Student: The target is a TIR domain-containing protein from Clostridium: MKTYNIFISHAWDYNSDYYRLVEKLKNEPYFYFKNYSVPEHDALKTKTDKELEEALYRQIAPVSAVLIIAGMYYNHRKWIQKEIEIAQFYNKPIIVIKPWGAERLPSELNNFVQVNWQINSIVNAIKTYS

The starting antibody Fv, numbered sequentially along each chain, is: VH: EVQLVQSGPELKKPGASVKVSCKASGYNFATHGINWVRQAPGQGLEWMGWISGLTGVPTYADDFKGRFVFSLDTSVSTAYLQISSLKAEDTAVYYCERGGRGSNWGQGTLVTVSS VL: DIQVTQSPSSLSASVGDRVTITCITSTDAGDRLNWYQQKPGKVPKLLISGANILQPGVPSRFSGSGSGTDFTLTISSLQPEDVATYYCLQLGPFPFTFGQGTKVEIK

In silico complex, binder last:
């Protein structure tokens, strides 16, 4: 039985797309994961950008894969780019989850591995690239 | 096949500058960062820092802040290392490396600094 | 400032011997430690990533173990082509730091 250590893009704004993905992963039978995106108790309150960035290093360093929610990118470009940079720094697999519906994929993300908002595709990519 | 091809050897005098290139092929340049590693003659490996292929933002180890500059030209999938105010102790082989599965190294560029 | 100490600094062993190289970090690196081989006149080659993940094309006589601060590279049966200098690289806390290297020779 393998447990996958996963970072999910959140840009420190844990919105409905983030929670929807977490729930899809939790509900997938025979798929076991740890969510390293969970903030430290004090991380969000009065933290500086430097302190938040340092927290991302700690969150991403131990994971087996990084999931990027592309639908969040344009509204959170700064922080999602930082999450991608840190994933690149640690040589982590990066899996982009395409925007749902008619939303366009941000062009900066075109060259990463991409999957649809389908739980089977997401889990298969995690298993393949981890 | 991923390849990193570096520019040829350089012979410089103290105080000059040098720019080493590292041309990447066989993958999308934006998806990975490039590490720079130094090896002085007869010595071990020394991690200098890295640069993001997505953003072009460099990060340096403390001993390499200042005279060492990493940059990219994404239009030709090439990373650069520039060293200014060269000193004799800068004599070394400089490697570029793309991490990840299997790791890929450039062939190295010998920079010799002598009076 | 992170210290990474390899031991021994050099060794000489016979073909078929079991060889063990250790790498001790001054700071907890988790499992984020790589092992590299550099043969004379060649570029470094990644052997082991993540403390114990053997890279494609690397002979199975190579293995890695450890976590935290203490790591080991083992060559179960030394072969003539294994003459090289071996380096560990800690990839936990910044900055990434190489060990000083271990030179392996045949008696």
């Amino acid at each position: 039985m393998k447990t996958y250590n996963i970072f999910i893009s959140h840009a420190w704004d844990y919105n409905s797309d983030y929670y929807r993905l977490v729930e899809k992963l939790k509900n997938e039978p025979y798929f076991y994961f740890k969510n390293y995106s969970v903030p430290e108790h004090d991380a969000l309150k009065t933290k500086t950008d430097k302190e938040l960035e340092e927290a991302l290093y700690r969150q991403i360093a131990p994971v087996s894969a990084v999931l990027i929610i592309a639908g969040m990118y344009y509204n959170h470009r700064k922080w999602i780019q930082k999450e991608i940079e840190i994933a690149q720094f640690y040589n982590k697999p990066i899996i982009v989850i395409k925007p749902w519906g008619a939303e366009r994929l941000p062009s900066e993300l075109n060259n990463f591995v991409q999957v649809n908002w389908q739980i089977n595709s997401i889990v298969n990519a995690i298993k393949t690239y981890s | 096949e991923v390849q990193l091809v570096q520019s040829g050897p350089e012979l410089k005098k103290p105080g000059a500058s040098v720019k080493v290139s590292c041309k990447a092929s066989g993958y999308n340049f934006a998806t990975h960062g490039i590490n720079w590693v130094r090896q002085a003659p007869g010595q071990g490996l020394e991690w200098m820092g890295w640069i993001s292929g997505l953003t072009g933002v460099p990060t340096y180890a403390d001993d390499f802040k200042g005279r060492f500059v990493f940059s990219l030209d994404t239009s030709v999938s090439t990373a650069y290392l520039q060293i200014s105010s060269l000193k004799a102790e800068d004599t070394a082989v400089y490697y570029c490396e793309r991490g990840g599965r299997g790791s890929n190294w450039g062939q190295g560029t010998l920079v010799t600094v002598s009076s | 400032d992170i210290q990474v100490t390899q031991s021994p600094s050099s060794l000489s062993a016979s073909v078929g011997d079991r060889v063990t190289i250790t790498c001790i970090t001054s700071t907890d690196a988790g499992d984020r430690l790589n092992w590299y081989q550099q043969k004379p006149g060649k570029v470094p080659k990644l052997l082991i990533s993540g403390a114990n993940i053997l890279q494609p094309g690397v002979p199975s006589r190579f293995s890695g173990s450890g976590s935290g601060t203490d790591f080991t590279l083992t060559i179960s049966s030394l072969q003539p082509e294994d003459v090289a200098t071996y380096y560990c690289l800690q990839l936990g806390p910044f900055p990434f730091t190489f060990g000083q290297g271990t030179k392996v020779e045949i008696k």

Tutor: Nothing here is measured; every structure and every effect on binding is a computed prediction.

Student: Suppose the first round changes VH Arg101 to Lys, in CDR-H3. What happens to binding?

Tutor: It is predicted to weaken. Arg101 makes no consistent contact with the target, yet with lysine the complex cannot be modelled reliably. The positive charge is preserved, and the contacts don't explain the loss. Arginine stays.

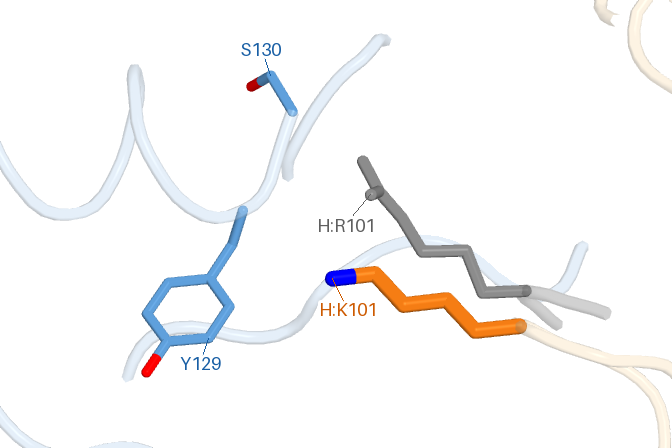
VH Arg101 to Lys with target Tyr129 and Ser130, showing the old side chain in gray, the new one in orange and target residues in blue. Only one of the repeated predictions is pictured each time, with dashes for its possible hydrogen bonds; the discussion ignores those that don't recur across predictions.

Student: Is VH Thr55 to His, in CDR-H2, predicted to gain or lose affinity?

Tutor: It is expected to lose a great deal. Thr55 rests against Gln81 and Glu85 on a target helix and hydrogen-bonds to Glu85. The histidine variant has no dependable binding arrangement, perhaps because a bulky ring cannot reproduce the fit of a small hydroxyl-bearing side chain.

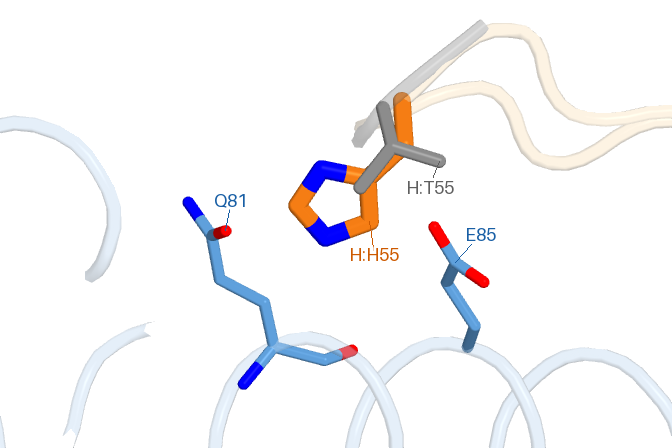
VH Thr55 to His with target Gln81 and Glu85.

Student: Does VH Gly33 to Tyr, in CDR-H1, hurt or help?

Tutor: It is predicted to hurt badly. Gly33 only grazes target Gln88, and with tyrosine the antibody's placement becomes uncertain. A light contact need not mean spare room: the ring may crowd Gln88, which several binder residues hydrogen-bond to.

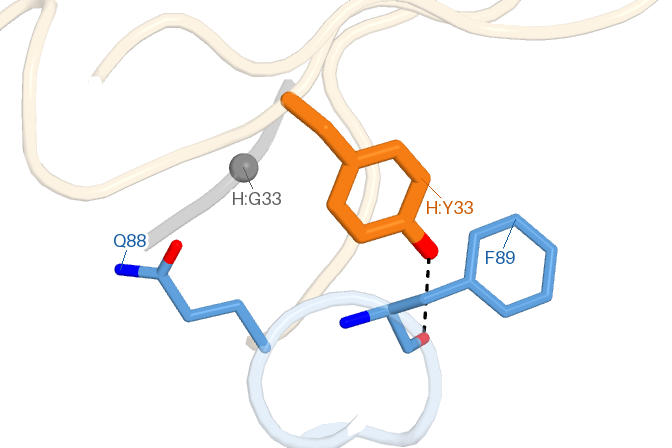
VH Gly33 to Tyr with target Gln88 and Phe89.

Student: Could VH Thr31 to Pro, in the same loop, boost predicted binding?

Tutor: No, it is predicted to reduce binding sharply. Thr31 hydrogen-bonds through its backbone to target Gln88 and lies against Asn111 and Phe112 in a target loop. Proline leaves no convincing complex. Its ring restricts the backbone and replaces threonine's side chain, so it could disturb both interactions.

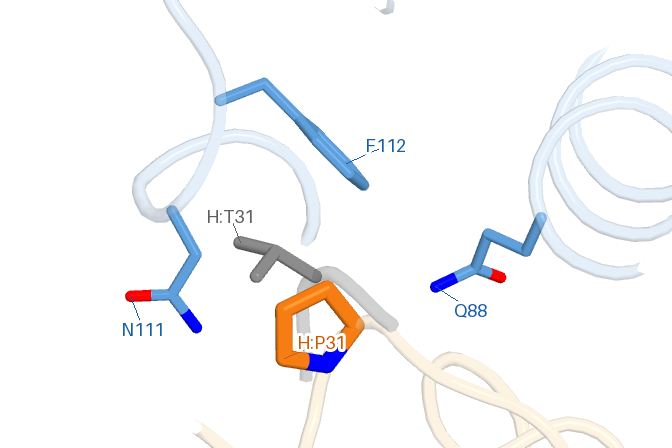
VH Thr31 to Pro with target Gln88, Asn111 and Phe112.

Student: And after VH Thr31 to Asp, is binding up, down or flat?

Tutor: Far down, in the prediction, again without a trustworthy placement. Aspartate has an ordinary backbone but would put a charge beside the target's nonpolar Phe112. Together, the two mutations suggest that threonine's compact, neutral shape matters here, so it remains.

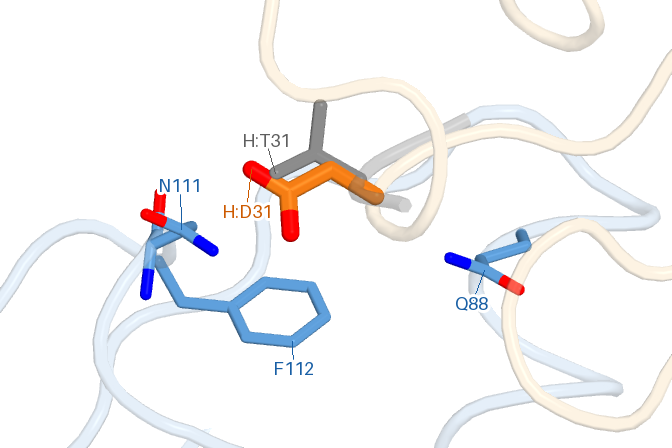
VH Thr31 to Asp, laid onto the earlier design's pose, with target Gln88, Asn111 and Phe112.

Student: How does VH Asn28 to Tyr, also in CDR-H1, compare with the best design so far?

Tutor: It comes out ahead in the prediction, and the mutation is carried forward. Asn28 both touches and hydrogen-bonds to target Asn111. Tyrosine keeps the packing without the bond. A broad ring against that amide may be worth more than a hydrogen bond that water could equally supply.

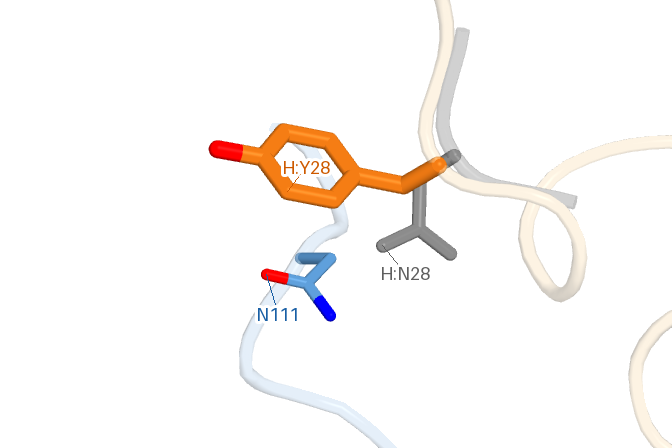
VH Asn28 to Tyr with target Asn111.

Student: Suppose the next round changes VH Leu54 to Met, in CDR-H2. What follows?

Tutor: Modelled binding weakens, so leucine stays. Leu54 nestles against target Ile84, Glu108 and Phe112. Methionine retains Ile84 and Phe112 but lets go of Glu108, and neighboring VH Thr55 loses target Gln81. Branched leucine seems to fit this partly hydrophobic patch better than a longer, flexible chain.

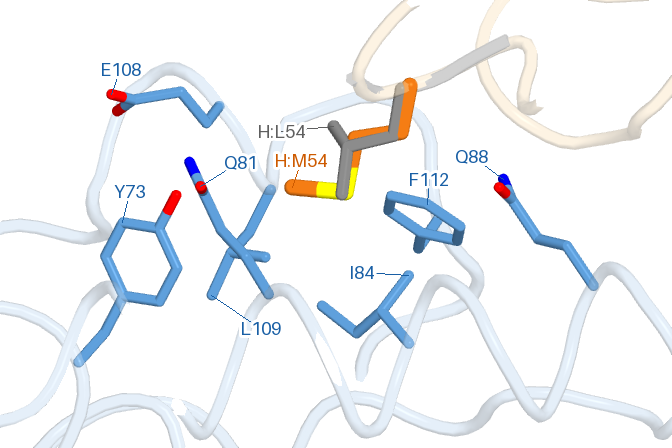
VH Leu54 to Met with target residues including Gln81, Ile84, Glu108 and Phe112.

Student: Would VL Phe94 to His, in CDR-L3, be expected to gain or lose affinity?

Tutor: It is predicted to gain, and joins the best design so far. Both rings sit against target Phe89, so the contacts offer no clear reason. Histidine is smaller and more polar, which might suit a partly exposed position.

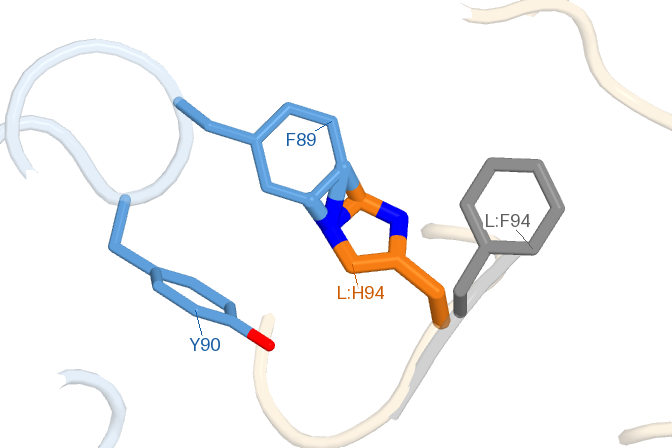
VL Phe94 to His with target Phe89 and Tyr90.

Student: Does nearby VL Phe96 to Trp help or hurt?

Tutor: It is expected to hurt considerably and is dropped. In the current design Phe96 leans on target Tyr90, whereas tryptophan reaches both Phe89 and Tyr90. Touching more residues does not guarantee a better fit. The larger ring may strain the surrounding packing, though the contacts don't show that.

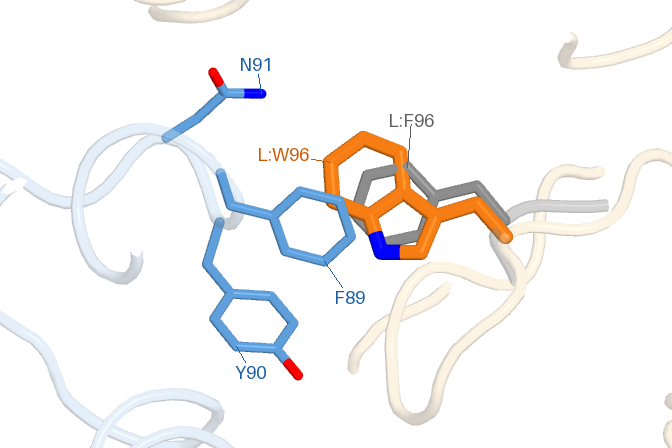
VL Phe96 to Trp with target Phe89, Tyr90 and Asn91.

Student: Could VL Pro95 to Leu, between those positions, strengthen predicted binding?

Tutor: Yes, the computed gain is large, and the mutation is kept. Pro95 has no persistent target contact and leucine merely brushes Phe89, but the neighbors rearrange. VL His94 leaves target Phe89 to pack against and hydrogen-bond with target Glu54, while VL Arg32 gains contact with target Tyr90. Meanwhile VL Phe96 loses target Tyr90, and VH Val57 loses target Glu85. Removing proline's constraint plausibly lets CDR-L3 settle into a better shape.

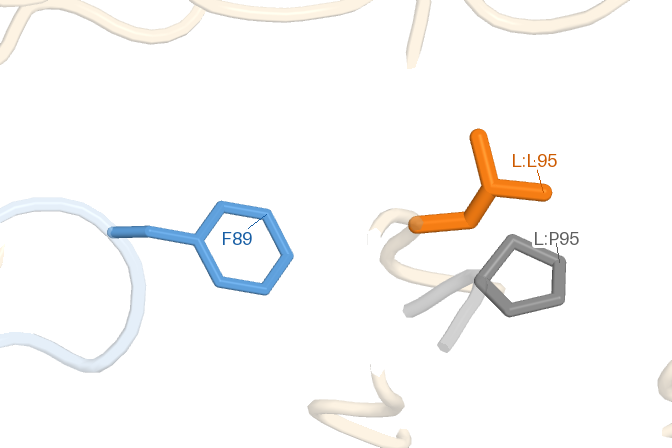
VL Pro95 to Leu with target Phe89.

Student: Up, down or flat after VH Leu54 to Arg?

Tutor: Predicted binding falls steeply. Leucine now contacts target Ile84 and Glu108, and with arginine no reliable complex emerges. Although nearby glutamates could pair with a positive charge, arginine may suit Ile84 poorly. Like methionine, it gives up leucine's compact, branched shape.

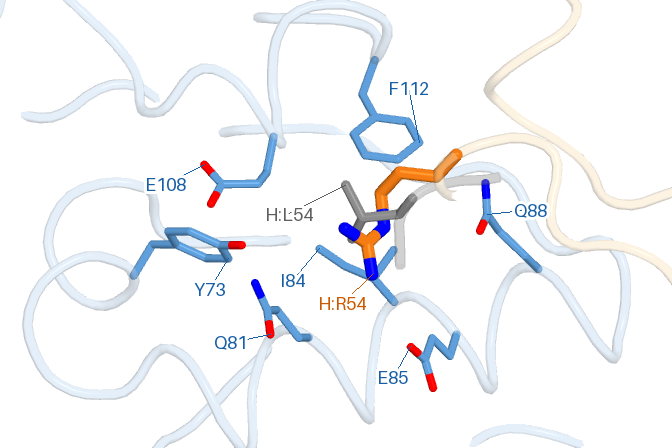
VH Leu54 to Arg with target residues including Ile84, Glu85, Glu108 and Phe112.

Student: How does VH Gly53 to Ile, next door, compare with the best design so far?

Tutor: It is predicted to fall well short. Glycine skims target Gln88, while isoleucine finds no lasting contact. VH Ser52 swaps its hydrogen bond to target Gln88 for bonding and packing with Glu85. VH Leu54 picks up target Gln81, and VH Thr55 stops packing against Gln81 and Glu85. This reshuffling suggests that CDR-H2 needs glycine's backbone freedom to sit properly on the helix.

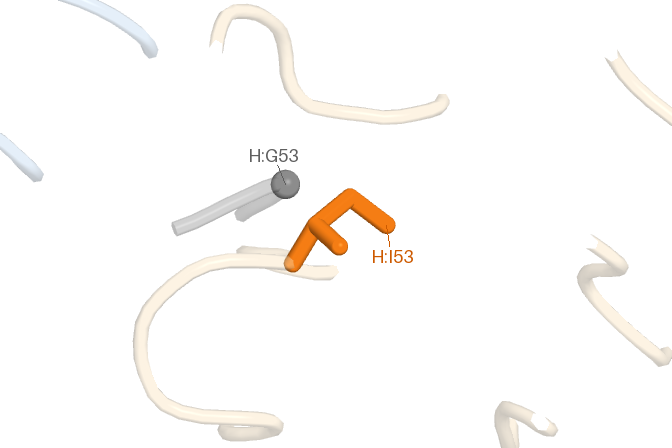
VH Gly53 to Ile, with no target residue close enough to be drawn.

Student: What would VL Arg32 to Leu, in CDR-L1, do to binding?

Tutor: Very little, according to the prediction, so arginine is retained. Either side chain lies against target Ala61 and Tyr90. That suggests arginine contributes mainly through its hydrocarbon stretch, which leucine can mimic, and that its charge matters little.

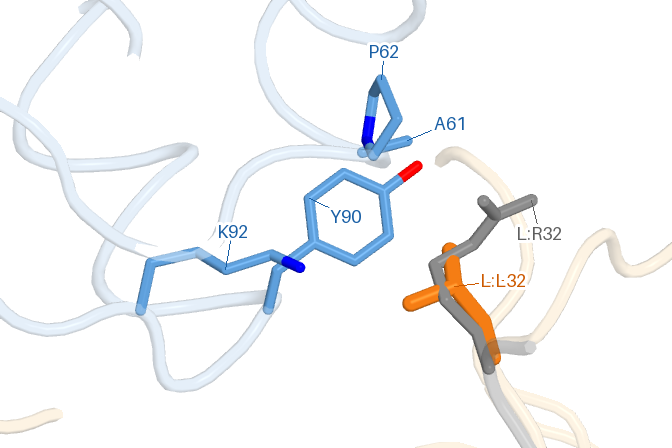
VL Arg32 to Leu with target Ala61, Pro62, Tyr90 and Lys92.

Student: Is VL Gly92 to Asp, in CDR-L3, expected to gain or lose affinity?

Tutor: Neither; predicted affinity holds about level, and glycine stays. Both residues make only glancing contact with target Phe89 and Tyr90. VL Arg32 loses target Ala61, and VL His94 loses its packing against target Glu54, at no evident cost. The position appears to tolerate aspartate without profiting from it.

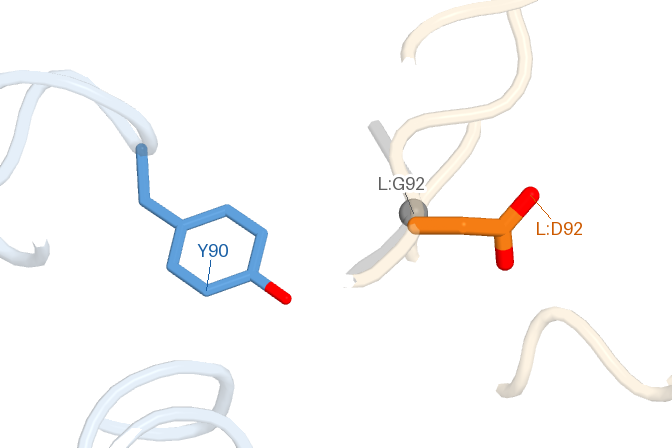
VL Gly92 to Asp with target Tyr90.

Student: Which design comes out best overall?

Tutor: The one combining VH Asn28 to Tyr, VL Phe94 to His and VL Pro95 to Leu. It is predicted to bind far better than the start, with a confidently modelled interface.

Its sequence is: VH: EVQLVQSGPELKKPGASVKVSCKASGYYFATHGINWVRQAPGQGLEWMGWISGLTGVPTYADDFKGRFVFSLDTSVSTAYLQISSLKAEDTAVYYCERGGRGSNWGQGTLVTVSS VL: DIQVTQSPSSLSASVGDRVTITCITSTDAGDRLNWYQQKPGKVPKLLISGANILQPGVPSRFSGSGSGTDFTLTISSLQPEDVATYYCLQLGPHLFTFGQGTKVEIK

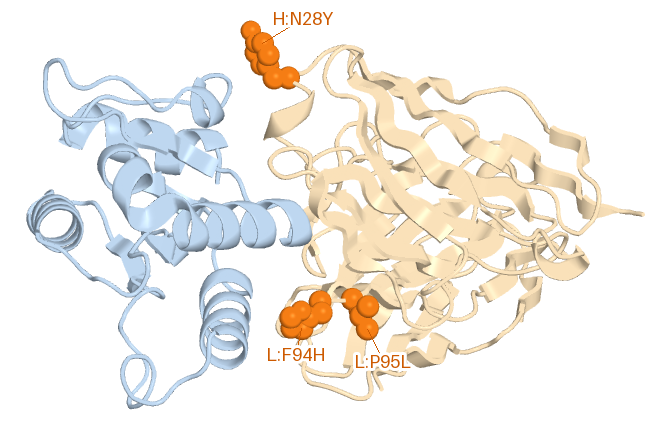
The whole final complex, with the target in pale blue, the binder in pale orange and side chains that differ from the start as orange spheres.

Student: What does this target want from a binder?

Tutor: The predictions favor a close fit along the target helix running from Gln81 to Tyr90. Target Gln88 hydrogen-bonds with VH Ser52 and the backbones of VH Ala30 and Thr31, while Glu85 pairs with the small, polar VH Thr55. Target Phe89 is met by aromatic rings from VH Trp47, VH Trp50 and VL Phe96, and Ile84 by the branched, hydrophobic VH Leu54.

To one side, the target's Asn111 and Phe112 suit a compact, neutral threonine at VH position 31, with an aromatic tyrosine at VH 28 against Asn111. To the other, the predictions favor leucine over proline at VL 95, with VL His94 bonding to target Glu54 and joining VL Pro93 against target Tyr57. Target Ala61 and Tyr90 accept either arginine or leucine at VL 32.

The predictions disfavor bulk at VH Gly33, VH Gly53, VH Thr55 and VL Phe96, long flexible chains at VH Leu54, and proline or aspartate at VH Thr31. They also favor keeping VH Arg101, a reminder that a residue without a steady target contact can still matter.